The target was a DUF3194 domain-containing protein from Methanothermobacter, possibly a single domain of it. Its site combined β-strands with a helical surface, and the binder was a nanobody of 117 residues.

Target sequence: MKKLTKEDSDKIAKLLSTTIEKFIFSKISKKEIRDIDITIVLDYEKGLDVDISIELIPYESSKIEPEIVKEAINLAYKELDQHIQHLDAPP

Starting nanobody: EVQLVESGGGLVQPGGSLRLSCAASGGTFITNRMGWFRQAPGKEREFVAAINPYRGSTAYADSVKGRFTISADNSKNTAYLQMNSLKPEDTAVYYCAKLFRTSVVDWGQGTLVTVSS

This is the structural model for those sequences.
């Protein structure tokens, strides 16, 4: 796999964070969540490797199922795989 | 806050096997990796194995490659460490951990594994 530029890496990180936010807010009202802290780190040593962490910061009275966050991570990795396939596709 | 509960430790003869479990529950901070570390008496805590349950990728310390297998059941928030061909040198307290990159975010309480005849 061709090594990605800084611009390509930033596009991937933005794609994944946007995917995560859209999914979470499709399941949880914005009125229940004070903030979402998403951290995405890309490592290219042995091909592209991506680490994802998500912290949901709910308002005091809100209760949020952790499974929604895990589904968001799953979806982000699926989006990554699809995006990488497009990068390798012939013109 | 995340709670990590280990189980499966005990006394086993050299050449024997044990399977450790680590159940994770709760928490507002979800990371993509889980792992195992161990600490023998008088020694520093050392990395044993890690897994990304979302990708299935694993990493092992050289000292356990081919003998230990890490696995995970993400639907149960549980990681497992299958330890085969155990040696006296594997005697340690084994700690489950939640990881991001190489950093430990949360530690378990530990479970003792003793390998002795």
């Amino acid at each position: 796999m061709k090594k990605l530029t800084k611009e390509d890496s930033d596009k991937i990180a933005k794609l994944l964070s946007t995917t995560i936010e859209k999914f979470i807010f499709s399941k949880i009202s914005k009125k229940e969540i004070r903030d979402i802290d998403i951290t995405i780190v890309l490592d290219y040593e042995k091909g592209l490797d991506v680490d994802i962490s998500i912290e949901l910061i709910p308002y005091e009275s809100s209760k949020i199922e952790p499974e929604i966050v895990k589904e968001a991570i799953n979806l982000a990795y699926k989006e990554l795989d699809q995006h990488i396939q497009h990068l390798d596709a012939p013109p | 806050e995340v709670q990590l509960v280990e189980s499966g430790g005990g006394l086993v003869q050299p050449g024997g096997s044990l399977r450790l479990s680590c159940a994770a529950s709760g928490g507002t901070f979800i990371t993509n990796r889980m792992g195992w570390f161990r600490q023998a008496p008088g020694k520093e805590r050392e990395f044993v194995a890690a897994i990304n349950p979302y990708r299935g990728s694993t990493a092992y310390a050289d000292s356990v490659k081919g003998r230990f297998t890490i696995s995970a059941d993400n639907s149960k928030n549980t990681a497992y460490l299958q330890m085969n061909s155990l040696k006296p040198e594997d005697t340690a307290v084994y700690y489950c951990a939640k990881l991001f990159r190489t950093s430990v975010v949360d530690w378990g309480q530990g479970t003792l594994v003793t390998v002795s005849s």

Numbering runs sequentially along each chain. The target's strands presented Thr39, Val41, Asp43 and much of the stretch from Asp49 to Pro58, and its helical surface ran from Pro66 to Asp81. Every structure and binding outcome here came from computation, and none was measured. Each mutant was built on, and compared with, the best design up to that point, called the template.

## Position 30 in CDR1

With tyrosine in place of Ile30, computed binding went down. The isoleucine had rested against the target's Val69 and Ile73 while its backbone hydrogen-bonded to that of Ile54. Tyrosine kept the backbone bond and Val69 but exchanged Ile73 for Pro66, and the contacts of the binder's Asn32 were rearranged. A compact aliphatic group probably suited this hydrophobic patch better than a long ring.

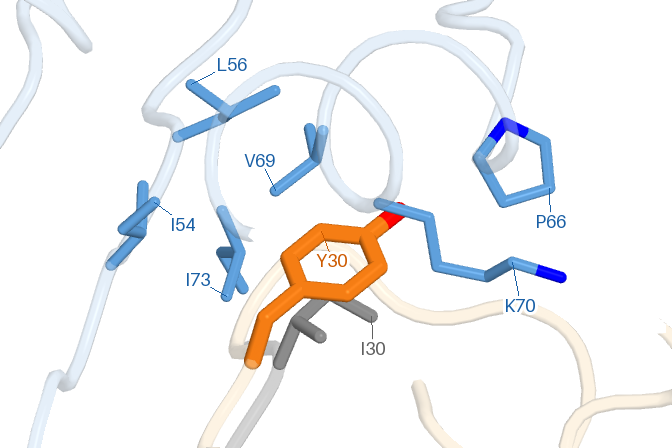
Tyrosine (orange) in place of Ile30 (gray), with target residues in blue, including Ile54, Pro66, Val69 and Ile73. These views use one predicted model apiece and draw its polar contacts as dashes; the text follows the consensus of the predictions, so the two can differ.

## Position 28 in CDR1

Valine in place of Thr28 was predicted to be harmful. The threonine had formed a backbone hydrogen bond with the target's Leu56, whereas the mutant could not be placed reliably on the target. Since valine has nearly the same shape, the missing hydroxyl may have been responsible.

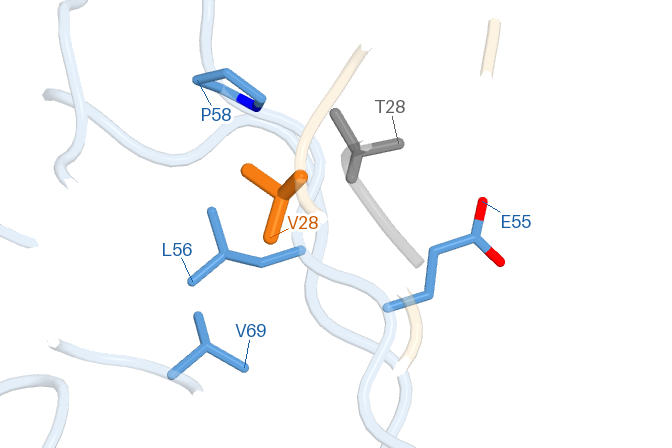
Valine in place of Thr28, near the target's Glu55, Leu56, Pro58 and Val69.

## Position 31 in CDR1

The mutant with phenylalanine in place of Thr31 came out far behind in the prediction. Threonine had lain against Ser53 on the target's strand, and no dependable binding geometry emerged for its replacement. There may have been too little room for a ring so close to the strand.

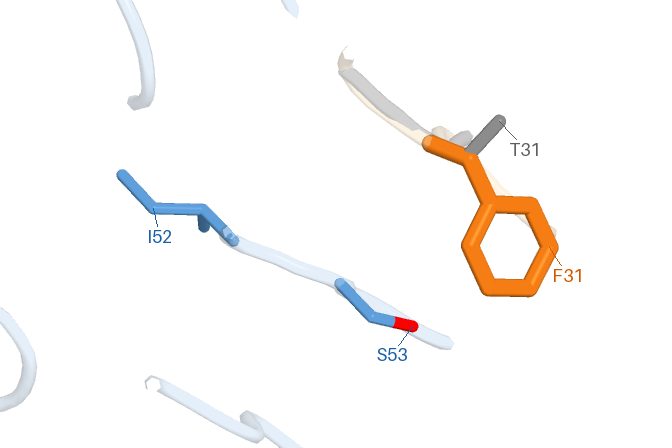
Phenylalanine in place of Thr31, beside the target's Ile52 and Ser53.

## Position 32 in CDR1

Aspartate in place of Asn32 was computed to be favorable, and this mutant became the template. Like asparagine, it contacted the target's Asp51 and Ile52, paired with the Ile52 backbone and hydrogen-bonded to Tyr77. It lost the hydrogen bond to Asp51 but added a side-chain bond to the Ile52 backbone, while the binder's Thr28 gained contact with Val69.

The mutation also brought a negative charge close to Asp51, which would ordinarily be costly. Carboxylates are strong hydrogen-bond acceptors, however, and the binder's Arg33 and Arg101, also near Asp51, may have offset the repulsion.

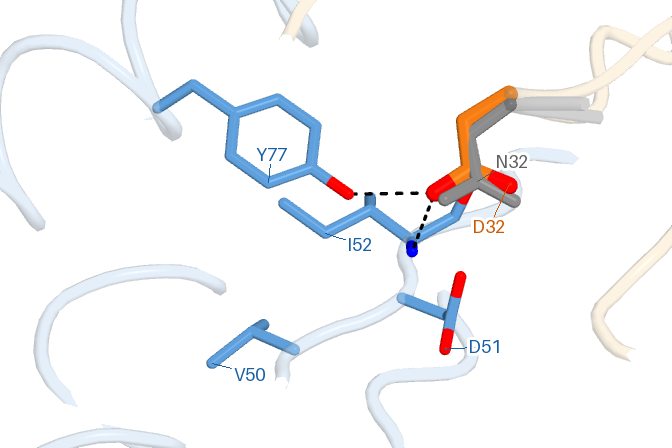
Aspartate in place of Asn32, with the target's Val50, Asp51, Ile52 and Tyr77.

## Position 101 in CDR3

Computed binding fell sharply with threonine in place of Arg101. In the new template, the arginine lay against the target's Val41 and Asp51 and formed salt bridges with Asp43 and Asp51. The mutant's placement was uncertain. A short, neutral side chain presumably lacked both the reach and the charge for this acidic surface.

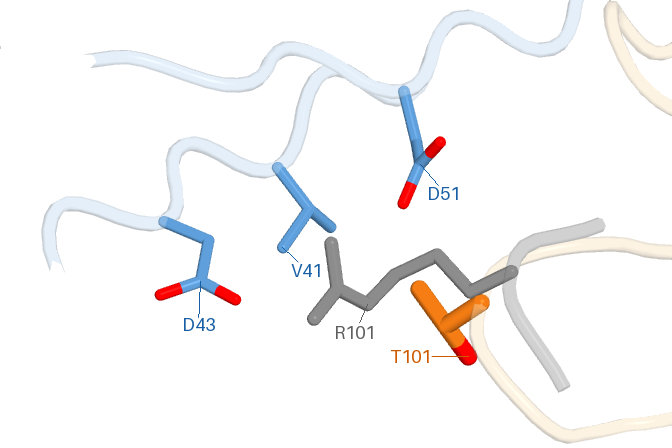
Threonine in place of Arg101, facing the target's Val41, Asp43 and Asp51.

## Position 30 alongside Asp32

Tyrosine in place of Ile30, now on the Asp32 template, came out behind in the prediction. The ring kept the target's Val69 and reached Leu56 and Pro66, but gave up Lys70 and Ile73. The binder's Thr28 shifted to Pro58, losing its packing against Leu56, Ile64 and Val69. In both backgrounds, then, tyrosine abandoned Ile73 and disturbed a neighbor in the loop.

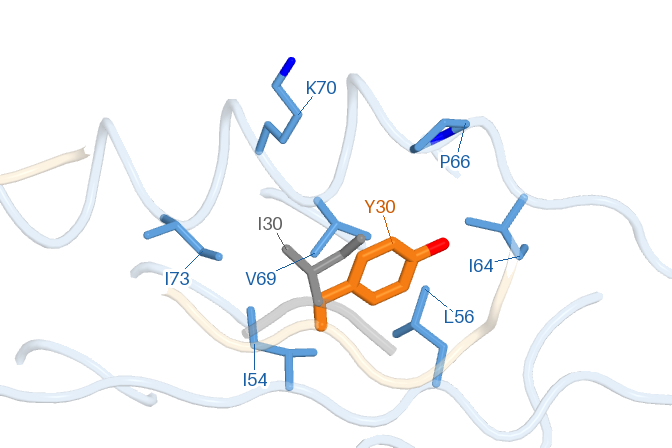
Tyrosine in place of Ile30, among target residues including Leu56, Pro66, Val69, Lys70 and Ile73.

## An aromatic residue at position 101

Tyrosine in place of Arg101 was computed to be strongly unfavorable. It touched the target's Val41 and Asp43, hydrogen-bonded to Asp43 and made a backbone hydrogen bond to Asp51, but the salt bridges were gone. Farther away, the binder's Thr28 lost its hydrogen bonds and packing with Leu56. Neutral hydrogen bonds appeared to be a poor substitute for charge pairing.

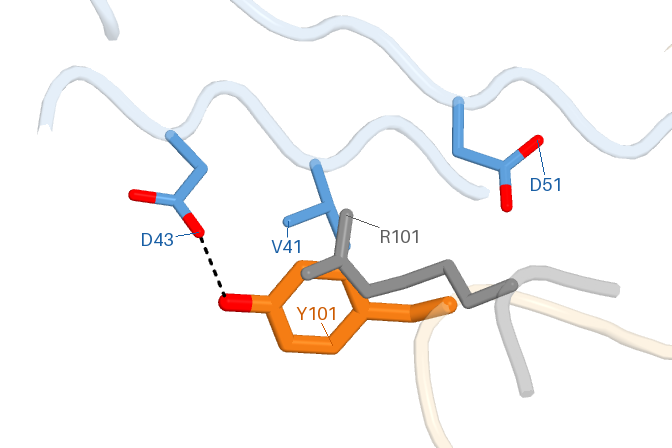
Tyrosine in place of Arg101, with the target's Val41, Asp43 and Asp51.

## Position 53 in CDR2

Computed binding went up with valine in place of Pro53, and the mutation was carried forward together with Asp32. Neither proline nor valine made a lasting contact with the target, so the contacts did not explain the gain. Removing proline's backbone constraint may have helped CDR2 position the adjacent Tyr54 and Arg55.

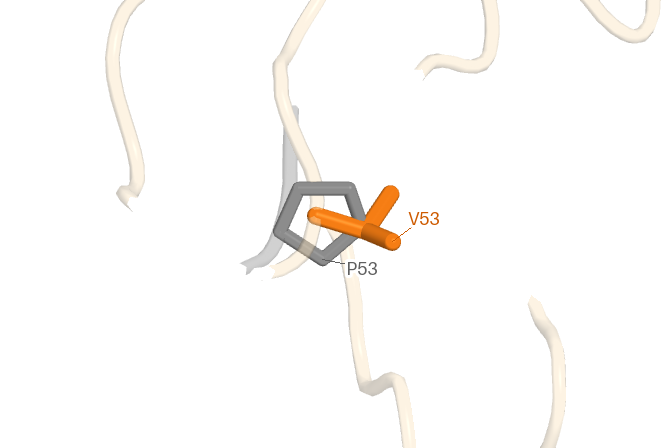
Valine in place of Pro53, with no target residue close enough to be drawn.

## Glycine at position 101

Glycine in place of Arg101 was predicted to be very harmful, and no trustworthy arrangement of the complex was found. Without a side chain, the position could neither cover the target's Val41 nor pair with Asp43 and Asp51. Added flexibility in CDR3 may have compounded the loss.

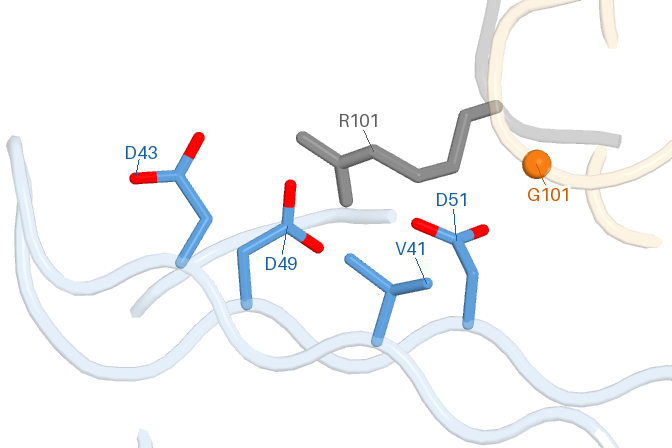
Glycine in place of Arg101, laid onto the template's pose near the target's Val41, Asp43, Asp49 and Asp51.

## Position 100 in CDR3

The mutant carrying glutamine in place of Phe100 came out behind in the prediction. The phenyl ring had spread across the target's Thr39, Val41, Asp51, Ile52 and Ser53. Glutamine reached only Ser53, to which it hydrogen-bonded. Elsewhere, the binder's Arg33 gained a bond to the Val50 backbone and Thr28 lost contact with Val69. The new polar bonds apparently could not replace a broad, flat cover over the strands.

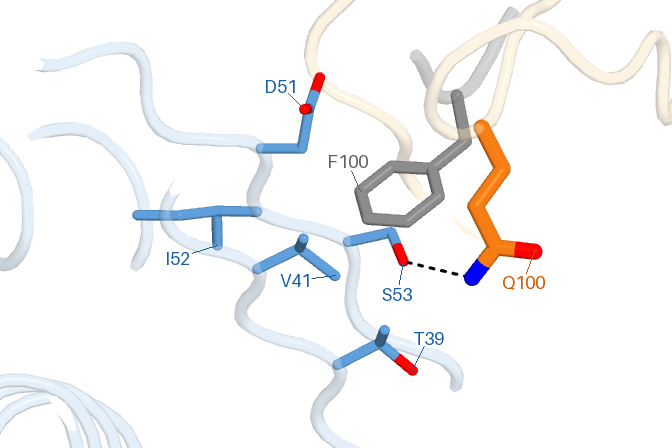
Glutamine in place of Phe100, over the target's Thr39, Val41, Asp51, Ile52 and Ser53.

## Position 55 in CDR2

Tyrosine in place of Arg55 was computed to be unfavorable. Both side chains lay against Tyr77 on the target's helix, but only arginine formed a salt bridge with Asp81. Because the Tyr77 contact survived, the lost charge pair was the likeliest cause.

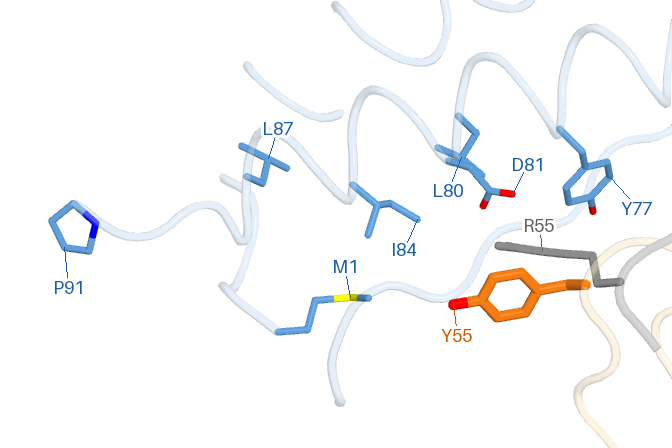
Tyrosine in place of Arg55, with target residues including Tyr77, Leu80 and Asp81.

## Position 26 in CDR1

Lysine in place of Gly26 drove computed binding far down. Each residue merely grazed the target's Pro66, and the only other change was that the binder's Thr28 lost contact with Val69. This hardly explained so large an effect. Glycine can adopt backbone angles that other residues disfavor, and CDR1 may have depended on that freedom.

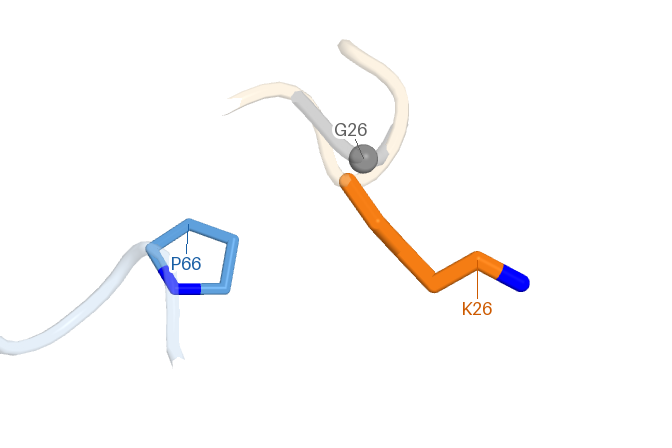
Lysine in place of Gly26, near the target's Pro66.

## An aliphatic residue at position 101

Leucine in place of Arg101 was predicted to be harmful. It preserved the packing against the target's Val41 and Asp51 but could form no salt bridges, and the binder's Thr28 lost contact with Ile64 and Val69. The penalty was smaller than those of threonine, tyrosine and glycine on their templates. Leucine perhaps best imitated arginine's aliphatic stem, although every one of these replacements lacked its charge.

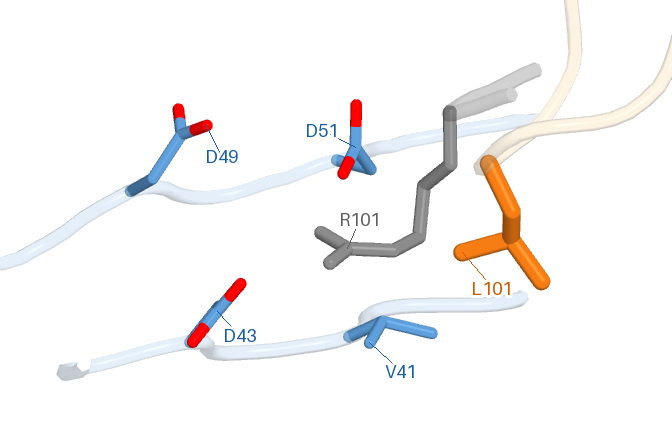
Leucine in place of Arg101, with the target's Val41, Asp43, Asp49 and Asp51.

## An amide at position 28

With asparagine in place of Thr28, the mutant came out far behind in the prediction and had no reliable placement. In this template, threonine bonded to the target's Leu56 backbone through both its main chain and its hydroxyl, and nestled among Leu56, Ile64, Pro66 and Val69. Taken with the valine result, this suggested that neither shape nor polarity alone sufficed, and that threonine supplied both.

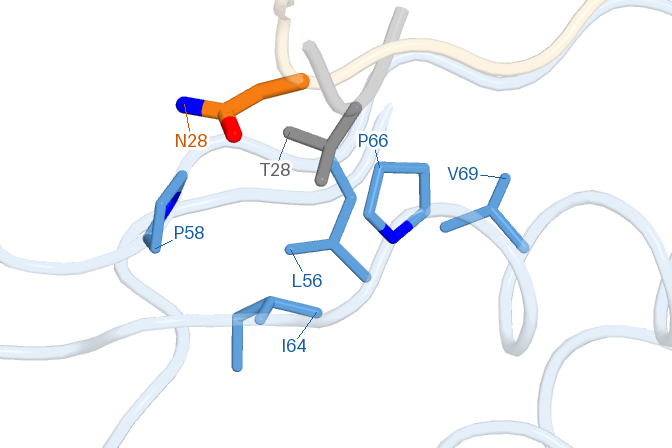
Asparagine in place of Thr28, laid onto the template's pose among the target's Leu56, Pro58, Ile64, Pro66 and Val69.

## Position 54 in CDR2

Glycine in place of Tyr54 was computed to be highly unfavorable. The ring had rested on Ile73, Asn74 and Tyr77 of the target's helix, and without it the nanobody's position was poorly defined. That aromatic surface probably helped to seat CDR2.

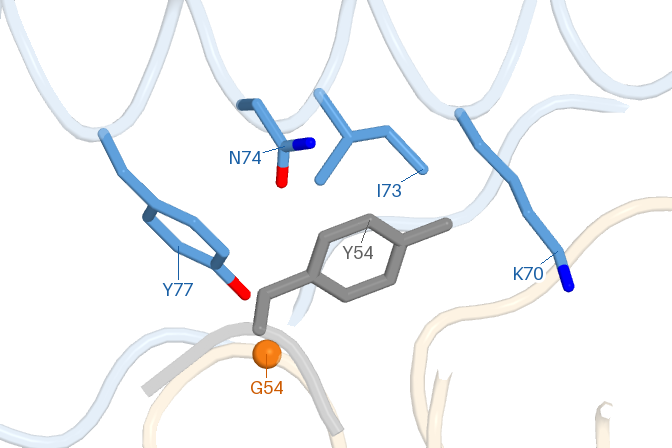
Glycine in place of Tyr54, opposite the target's Lys70, Ile73, Asn74 and Tyr77.

## A basic residue at position 54

Computed binding dropped steeply with arginine in place of Tyr54. Arginine still touched the target's Ile73 and Tyr77, and it hydrogen-bonded to the target's Asn74. The binder's Asp32, Arg33 and Asn52 picked up contacts, while Ile30 lost Lys70. As with glycine, the missing ring was a plausible cause, since a flexible, charged chain covers a helix face differently.

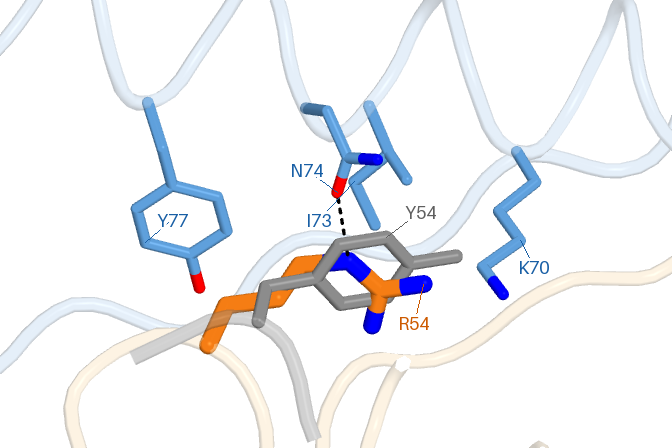
Arginine in place of Tyr54, opposite the target's Lys70, Ile73, Asn74 and Tyr77.

## What the predictions favored

The best design carried aspartate in place of Asn32 and valine in place of Pro53. It came out far ahead of the starting nanobody in the prediction, although its interface was modelled with only moderate confidence.

Final nanobody: EVQLVESGGGLVQPGGSLRLSCAASGGTFITDRMGWFRQAPGKEREFVAAINVYRGSTAYADSVKGRFTISADNSKNTAYLQMNSLKPEDTAVYYCAKLFRTSVVDWGQGTLVTVSS

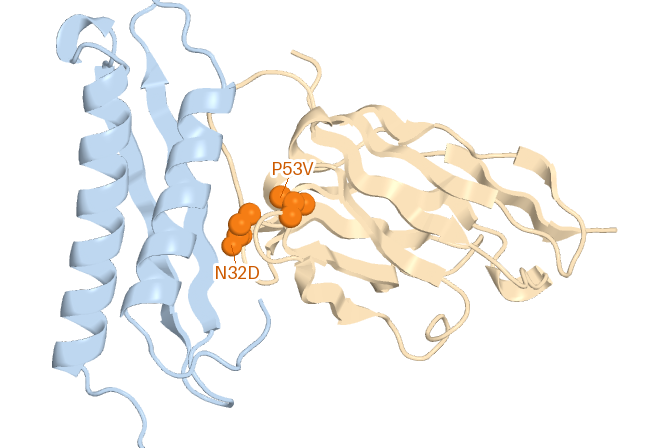
The final complex, with the target in pale blue, the binder in pale orange and the side chains of Asp32 and Val53 as orange spheres.

The predictions favored a CDR1 that ran along the target's strand, with backbone bonds to Ile54 and Leu56. Its preferred side chains were compact: threonine at 28 and 31, isoleucine at 30 against the helix, and aspartate at 32 bonding to the target's Ile52 and Tyr77. Away from close contact, the binder fared better with glycine at 26 and valine at 53.

The predictions also favored aromatic cover, from the binder's Phe100 on the strands and Tyr54 on the helix, and arginines facing the target's acids: Arg101 at Asp43 and Asp51, and Arg55 at Asp81. The binder's Arg33 paired with Asp49 and Asp51 but was never varied. The changes to avoid, on this computed evidence, were bulkier residues at binder positions 26, 30 and 31, replacement of Thr28, loss of the ring at 54 or 100, and loss of positive charge at 55 or 101.